# Substitutions in an antibody Fv modelled against a bleomycin resistance protein

A proline, the middle one of three in a short loop, marks the site on the Bacteroidota bleomycin resistance protein where this antibody Fv is modelled. All structures and binding outcomes here are computed, and none has been tested by experiment.

Target sequence: MLTDIHPKLPMRDKAATKAYYVDQLGFSLFGSADYAGYLMVGLDQIQIHFFEYADLDPLENYGQVYIRTNAIDELYQSFLDRNIPIHPNAPLETKPWGQREFSVLDPDSNLLTFGQGS

Starting Fv: VH: EVQLVESGGGVVQPGGSLRLSCAASGFTFSDSNMHWVRQAPGKGLEWVSVIYKDGRVKYYADSVKGRFSISRDDSKNSLYLQMNSLRTEDTALYYCAKEGLYKSPKTGQWYWFIDVWGQGTTVTVSS VL: QSVLTQPPSASGTPGQRVTISCSGSSSNVWIPFVNWYQQLPGTAPKLLIYSNNKRPSGVPDRFSGSKSGTSASLAISGLQSEDEADYYCAAEDINGREVFGGGTKLTVL

Here is the predicted structure of the unmutated complex.
Amino acid sequence: MLTDIHPKLPMRDKAATKAYYVDQLGFSLFGSADYAGYLMVGLDQIQIHFFEYADLDPLENYGQVYIRTNAIDELYQSFLDRNIPIHPNAPLETKPWGQREFSVLDPDSNLLTFGQGS
Amino acid sequence: EVQLVESGGGVVQPGGSLRLSCAASGFTFSDSNMHWVRQAPGKGLEWVSVIYKDGRVKYYADSVKGRFSISRDDSKNSLYLQMNSLRTEDTALYYCAKEGLYKSPKTGQWYWFIDVWGQGTTVTVSS
Amino acid sequence: QSVLTQPPSASGTPGQRVTISCSGSSSNVWIPFVNWYQQLPGTAPKLLIYSNNKRPSGVPDRFSGSKSGTSASLAISGLQSEDEADYYCAAEDINGREVFGGGTKLTVL
Repeated sequence: MLTDIHPKLPMRDKAATKAYYVDQLGFSLFGSADYAGYLMVGLDQIQIHFFEYADLDPLENYGQVYIRTNAIDELYQSFLDRNIPIHPNAPLETKPWGQREFSVLDPDSNLLTFGQGS
Repeated sequence: EVQLVESGGGVVQPGGSLRLSCAASGFTFSDSNMHWVRQAPGKGLEWVSVIYKDGRVKYYADSVKGRFSISRDDSKNSLYLQMNSLRTEDTALYYCAKEGLYKSPKTGQWYWFIDVWGQGTTVTVSS
Repeated sequence: QSVLTQPPSASGTPGQRVTISCSGSSSNVWIPFVNWYQQLPGTAPKLLIYSNNKRPSGVPDRFSGSKSGTSASLAISGLQSEDEADYYCAAEDINGREVFGGGTKLTVL
């Protein structure tokens, strides 16, 4: 029986990724956090993992995740209050089918889209 | 044709206030993020602020944060910069600018840049 | 203070190739792309290169851009007298704010 899925995204610099997810986005370190070239973060019910790829070109990065939330308006306002950069083409918008979404880019241009059904 | 026309510049003493305006035409203003960029006499370009198309997301340069406020009125196709507690180092030509977008055909991700500039309005802060 | 460093001046003669460098500091390590702007004397800046190496419509193909790591370069081949201008690189910093280089004054001799 499958139980969980945890996306694995590339990172060029573990310290920069840690600063973004832990210090800015409010994730917590998960596990020992001592594995070289690897980082695990968690917040609420989700985990995101990172593998080191120092030669990554951010312009060629396909990394994306869709993160469901039950409080998207509060989450969006919290990102604005903390000056977390919102993707210029993805501020909070209600789609024609009722889904509300916004996106951010992490330091390696991984795309995080947050969404809530309306 | 995209046009951006700034106004509201002038001469003011330190500690004073000014409100800059930018009238936009030739594009769907409500679909574009908008910027202010300034240039002190004989100096280079300094980014000041951006407001996103949703009217809620705003960022400021550290040199102006807490003193300047960017806003927009999509019904009037207008961008504004309220400048308070002005200092002599705020003396500059202030440009209104429109953000452009590029979608990478390789990844489908969007990239952005300042694409069209107005001619600027001059602000002089002197005692 | 600019975190993008450009040489303050450059020069060449008509027909030559000139390059202008733009170097980032360690605070720009994650910036994925660099844009270039041309400012002719007494005029507003104009977009010259976007997303490292793309040319907007109307910019001649003798202008080219490249980026490697935290360093970027603007190249002008077949230099012409009308290319005499100030040139600025720009990038977004880690906080999503736009940053301009100090500018390079290009003189065509």

Binder residues carry H: or L: for the heavy or light chain, and target residues have no prefix. Numbering is sequential along each chain and follows no antibody scheme.

Initially, H:Asn33, H:Tyr52 and H:Trp112 surround that proline, Pro88, while CDR-H2 follows its loop from Ile84 to Pro91. CDR-H3 also reaches a second loop, from Leu59 to Tyr62, and CDR-L1 meets Arg12, Leu59 and Pro107. Each step is built on and compared with the current lead, the best design up to that point.

## Step 1: H:Y52G

H:Y52G in CDR-H2 is predicted to impair binding severely. The tyrosine lies against Ile86, His87 and Pro88 and hydrogen-bonds to the Ile86 backbone, whereas the glycine variant cannot be placed reliably on the target. Removing the ring probably takes away a central anchor.

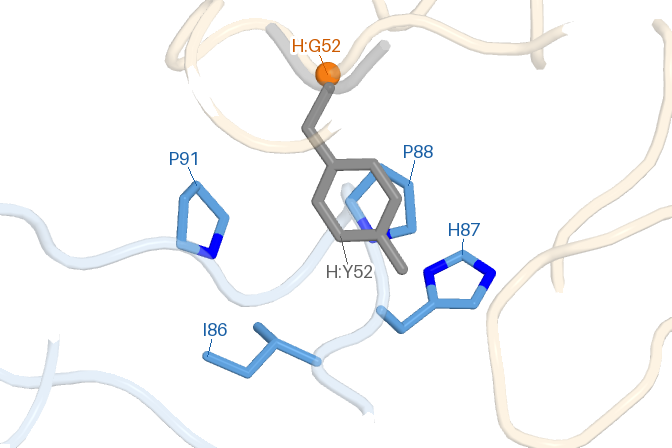
H:Y52G beside Ile86, His87 and Pro88, with the old side chain in gray, the new residue in orange and the target in blue. Only one of the repeated predictions is pictured each time, with dashes for its possible hydrogen bonds; the text follows the consensus of the predictions, so the two can differ.

## Step 2: H:Y59P

With H:Y59P, also in CDR-H2, the modelled interaction gets much weaker. The tyrosine rests on Pro85 and hydrogen-bonds to the backbone of Ile84 and Ile86; with proline, no dependable binding arrangement emerges. Proline has no hydroxyl for such bonds and may also distort the binder's backbone.

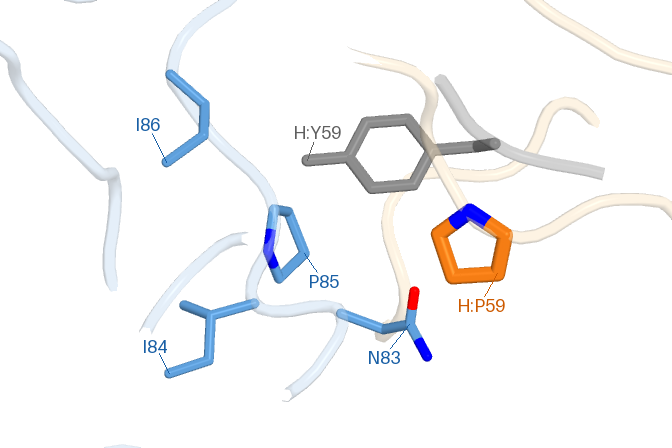
H:Y59P, laid onto the earlier design's pose, near Ile84, Pro85 and Ile86.

## Step 3: H:D54E

H:D54E leaves predicted binding about the same and is not kept. Either acid at this CDR-H2 position hydrogen-bonds to Tyr76 and sits against Pro91, so the extra methylene appears to add nothing. Elsewhere, H:Tyr59 loses its contact with Pro85, as does H:Trp112 with His87, at no evident cost.

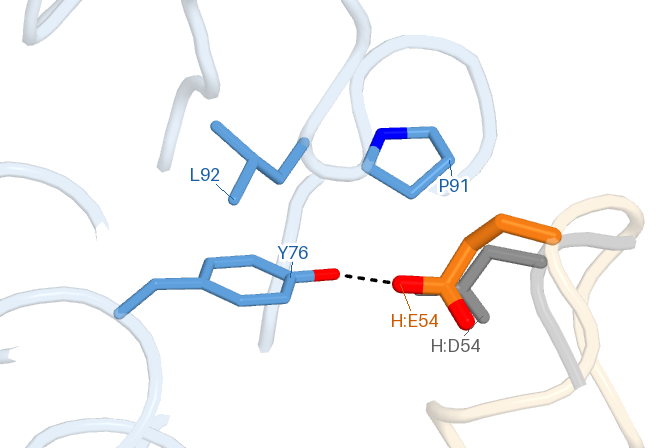
H:D54E with Tyr76, Pro91 and Leu92.

## Step 4: H:L101V

The modelled interaction weakens with H:L101V in CDR-H3. Leucine packs against Asn89, which the shorter valine scarcely reaches, and H:Tyr59 no longer rests on Pro85. Since both side chains are hydrophobic, the likely difference is leucine's greater reach.

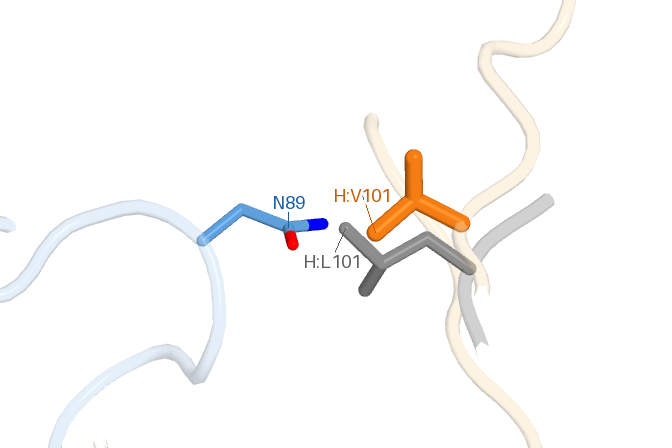
H:L101V next to Asn89.

## Step 5: H:S104V

H:S104V in CDR-H3 is predicted to impair binding. Both residues only graze Leu59, so direct contacts do not explain the result. Nearby, H:Tyr111 trades its packing on Leu59 for contacts with Leu105 and Ser109, and H:Trp112 loses His87 and Leu105. The branched valine may reshape the loop that presents these aromatic residues.

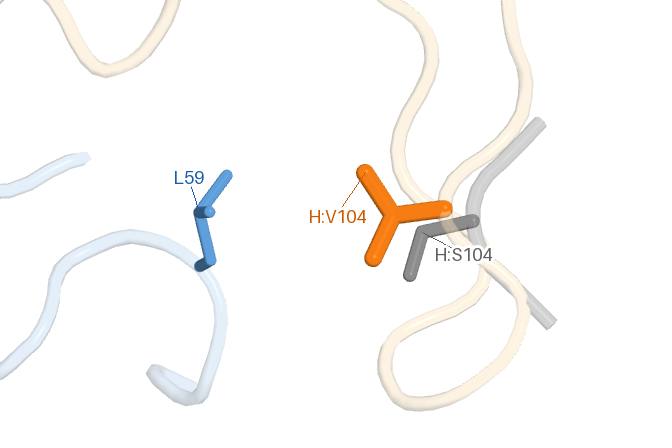
H:S104V near Leu59.

## Step 6: H:T107L

Introducing H:T107L into CDR-H3 makes the modelled interaction weaker. Leucine keeps threonine's packing against Glu60 and Tyr62 and adds Leu59, but H:Lys106 stops packing on Glu60 and H:Trp112 loses His87. The larger side chain may gain its contact at the expense of its neighbours. The starting design remains the current lead.

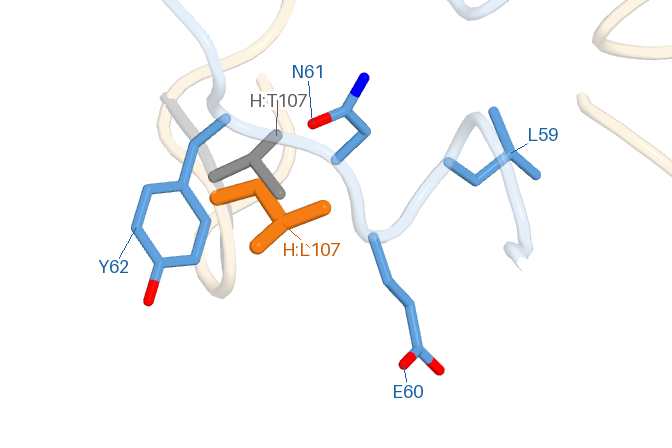
H:T107L along the loop from Leu59 to Tyr62.

## Step 7: L:E92W

L:E92W in CDR-L3 is predicted to improve binding, and the variant becomes the current lead. Glutamate has no consistent partner on the target, whereas tryptophan lies against Pro85 and Pro88. Aromatic faces pair well with proline rings, which plausibly lets the light chain share in holding this loop.

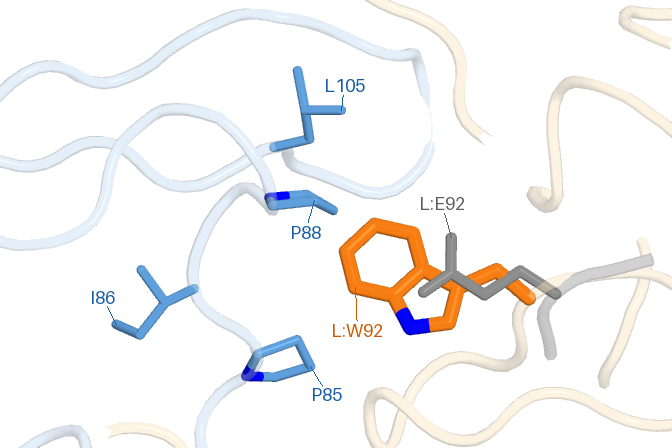
L:E92W with Pro85, Ile86, Pro88 and Leu105.

## Step 8: H:Y111F

With H:Y111F in CDR-H3, the modelled interaction gets stronger, and the substitution joins L:E92W in the current lead. Phenylalanine retains the packing on Leu59 but gives up tyrosine's hydrogen bond to that residue's backbone. Elsewhere, the H:Trp110 backbone gains a hydrogen bond to His87, and L:Lys67 comes near the similarly charged Arg12. The ring appears to be the useful part, and the hydroxyl's bond may not repay the cost of shedding water.

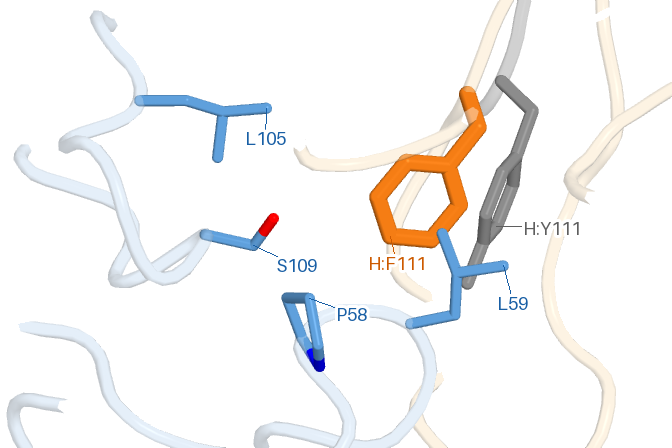
H:Y111F among Pro58, Leu59, Leu105 and Ser109.

## Step 9: L:I94T

Predicted binding is essentially unchanged by L:I94T in CDR-L3, so isoleucine stays. Both residues hydrogen-bond to Gln24 through their own backbone, which probably explains why the choice of side chain matters little.

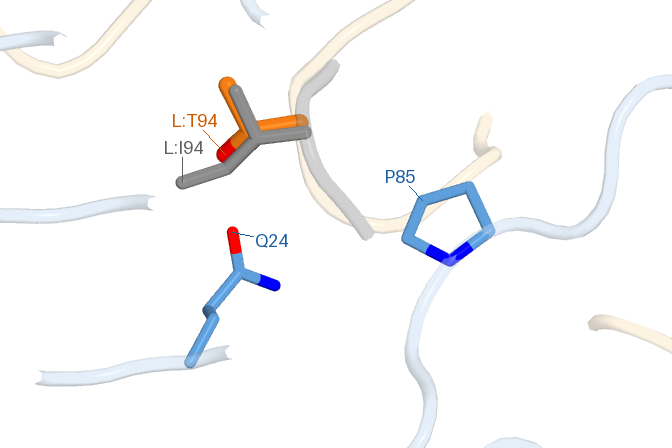
L:I94T near Gln24 and Pro85.

## Step 10: H:K106R

H:K106R in CDR-H3 makes no clear difference to the modelled interaction, and lysine is retained. Arginine preserves the packing and salt bridge with Glu60, although the backbone hydrogen bond to Tyr62 disappears. Either long, positive side chain seems to suit this acidic partner.

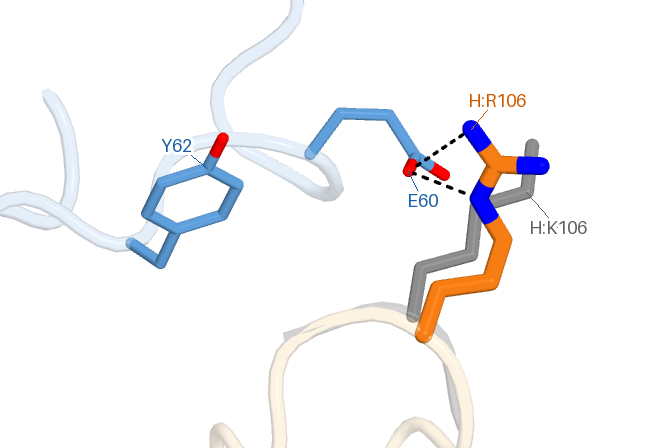
H:K106R beside Glu60 and Tyr62.

## Step 11: H:D54Y

H:D54Y strengthens the modelled interaction and is carried forward. In the lead it replaces, this CDR-H2 aspartate simply rests on Pro91. Tyrosine keeps that contact and extends to Glu93, both packing against it and forming a hydrogen bond. H:Arg56 also picks up Leu80, and L:Trp92 regains a lapsed contact with Pro85. A neutral ring bearing a hydrogen-bond donor probably fits this proline and glutamate pair better than either acid tried here.

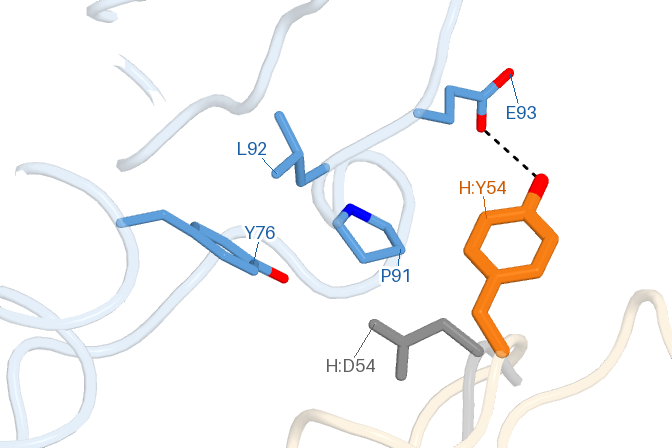
H:D54Y with Tyr76, Pro91, Leu92 and Glu93.

## Step 12: L:I94T

Repeated on the current lead, which now carries H:Tyr54, L:I94T again leaves predicted binding level and is set aside. Isoleucine and threonine now merely brush Gln24 and Pro85, consistent with a peripheral position. New contacts of L:Pro32 with Pro58 and L:Asn52 with Leu59 bring no discernible benefit.

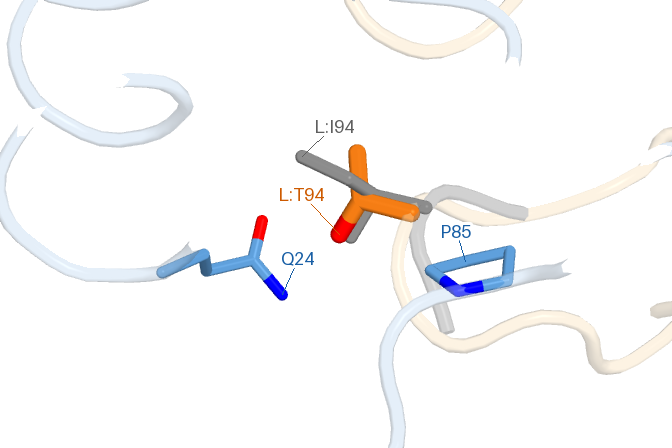
L:I94T shown with Gln24 and Pro85.

## Step 13: L:G96W

The modelled interaction holds steady with L:G96W in CDR-L3, so glycine remains. Glycine hardly meets Pro85, while tryptophan covers Pro85, Pro88 and Leu105. However, L:Trp92 loses Pro85, H:Val57 loses Leu80, and H:Lys53 no longer hydrogen-bonds to Asn89. The two light-chain tryptophans may compete for one surface, with gains and losses cancelling.

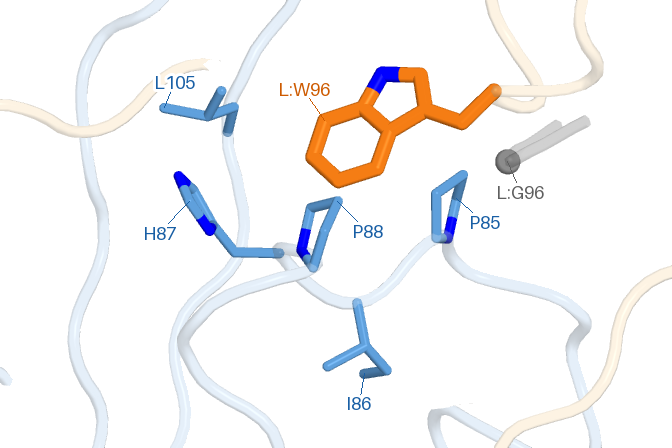
L:G96W near Pro85, Pro88 and Leu105.

## Step 14: H:Q109M

H:Q109M in CDR-H3 is predicted to be roughly neutral for binding and is not adopted. Glutamine hydrogen-bonds to the backbone of Asn61 and Ser109, whereas methionine packs against Leu59 and Ser109. Nonpolar contact apparently compensates for the lost polar bonds.

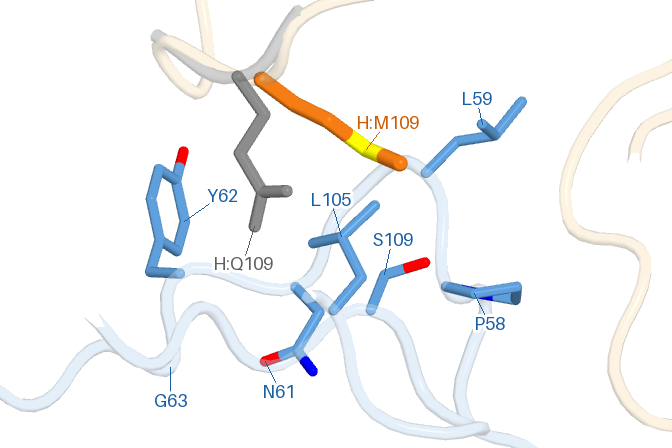
H:Q109M among Leu59, Asn61, Ser109 and neighbouring target residues.

## Step 15: H:K53E

With H:K53E in CDR-H2, the modelled interaction becomes far weaker, and lysine stays. Lysine hydrogen-bonds to Asn89 and lies along Pro91, while glutamate makes only glancing contact with the proline. Its neighbours also change: H:Tyr54 loses its hydrogen bond to Glu93, H:Tyr52 its packing on His87, and H:Arg56 its packing on Tyr76. Repulsion between the new acid and Glu93 may unsettle much of CDR-H2.

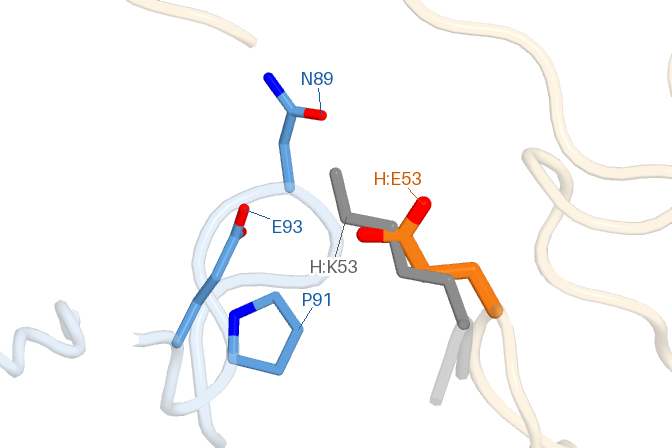
H:K53E with Asn89, Pro91 and Glu93.

## Step 16: H:R56T

H:R56T in CDR-H2 has little effect on predicted binding, and the current lead stands. Arginine packs against Tyr76 and Leu80 and hydrogen-bonds to Gln77. Threonine engages only Tyr76, through packing and a hydrogen bond, and L:Trp92 loses Pro85. Broad contact with this target helix therefore seems dispensable.

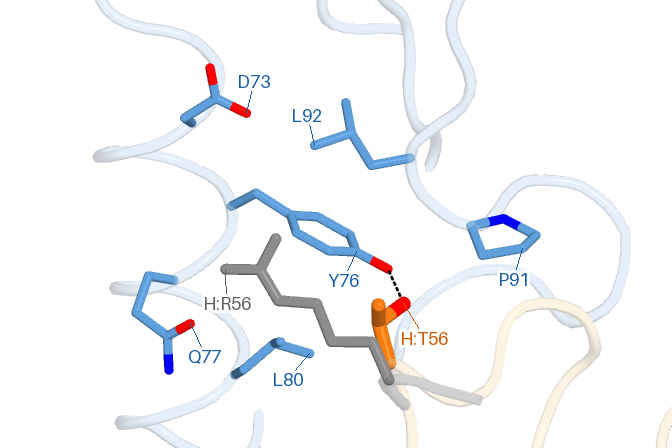
H:R56T beside Asp73, Tyr76, Gln77 and Leu80.

## The design carrying L:E92W, H:Y111F and H:D54Y

The best design overall combines the substitutions from steps 7, 8 and 11. Its modelled interaction is much stronger than that of the starting Fv, and its interface is predicted with confidence.

Final Fv: VH: EVQLVESGGGVVQPGGSLRLSCAASGFTFSDSNMHWVRQAPGKGLEWVSVIYKYGRVKYYADSVKGRFSISRDDSKNSLYLQMNSLRTEDTALYYCAKEGLYKSPKTGQWFWFIDVWGQGTTVTVSS VL: QSVLTQPPSASGTPGQRVTISCSGSSSNVWIPFVNWYQQLPGTAPKLLIYSNNKRPSGVPDRFSGSKSGTSASLAISGLQSEDEADYYCAAWDINGREVFGGGTKLTVL

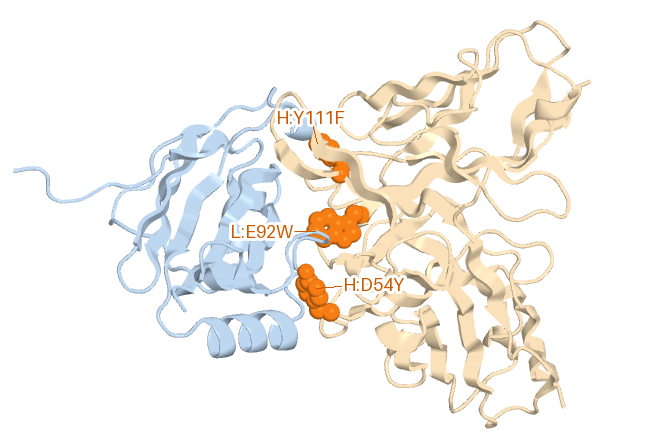
The whole final complex, with the target in pale blue, the binder in pale orange and the side chains from L:E92W, H:Y111F and H:D54Y as orange spheres.

## What the target wants from a binder

The predictions favor aromatic side chains around the proline-rich loop. H:Tyr52 and H:Tyr59 hydrogen-bond to its backbone and appear to be anchors, although only drastic replacements were tried. L:Trp92 covers Pro85 and Pro88, H:Trp112 meets His87 and Pro88, and H:Tyr54 spans Pro91 and Glu93. Beside Asn89, the models prefer the hydrogen-bonding H:Lys53 and the reach of H:Leu101.

At the second loop, they favor the nonpolar ring of H:Phe111 against Leu59 and accept either lysine or arginine at H:106 opposite Glu60. Positions H:56, H:109, L:94 and L:96 tolerate the alternatives tried without predicted gain.

The predictions argue against stripping the anchoring tyrosines, placing an acid at H:53, shortening H:Leu101, or putting larger hydrophobic residues in place of H:Ser104 and H:Thr107. Added bulk is favored where it reaches more of the target while leaving neighbouring contacts intact.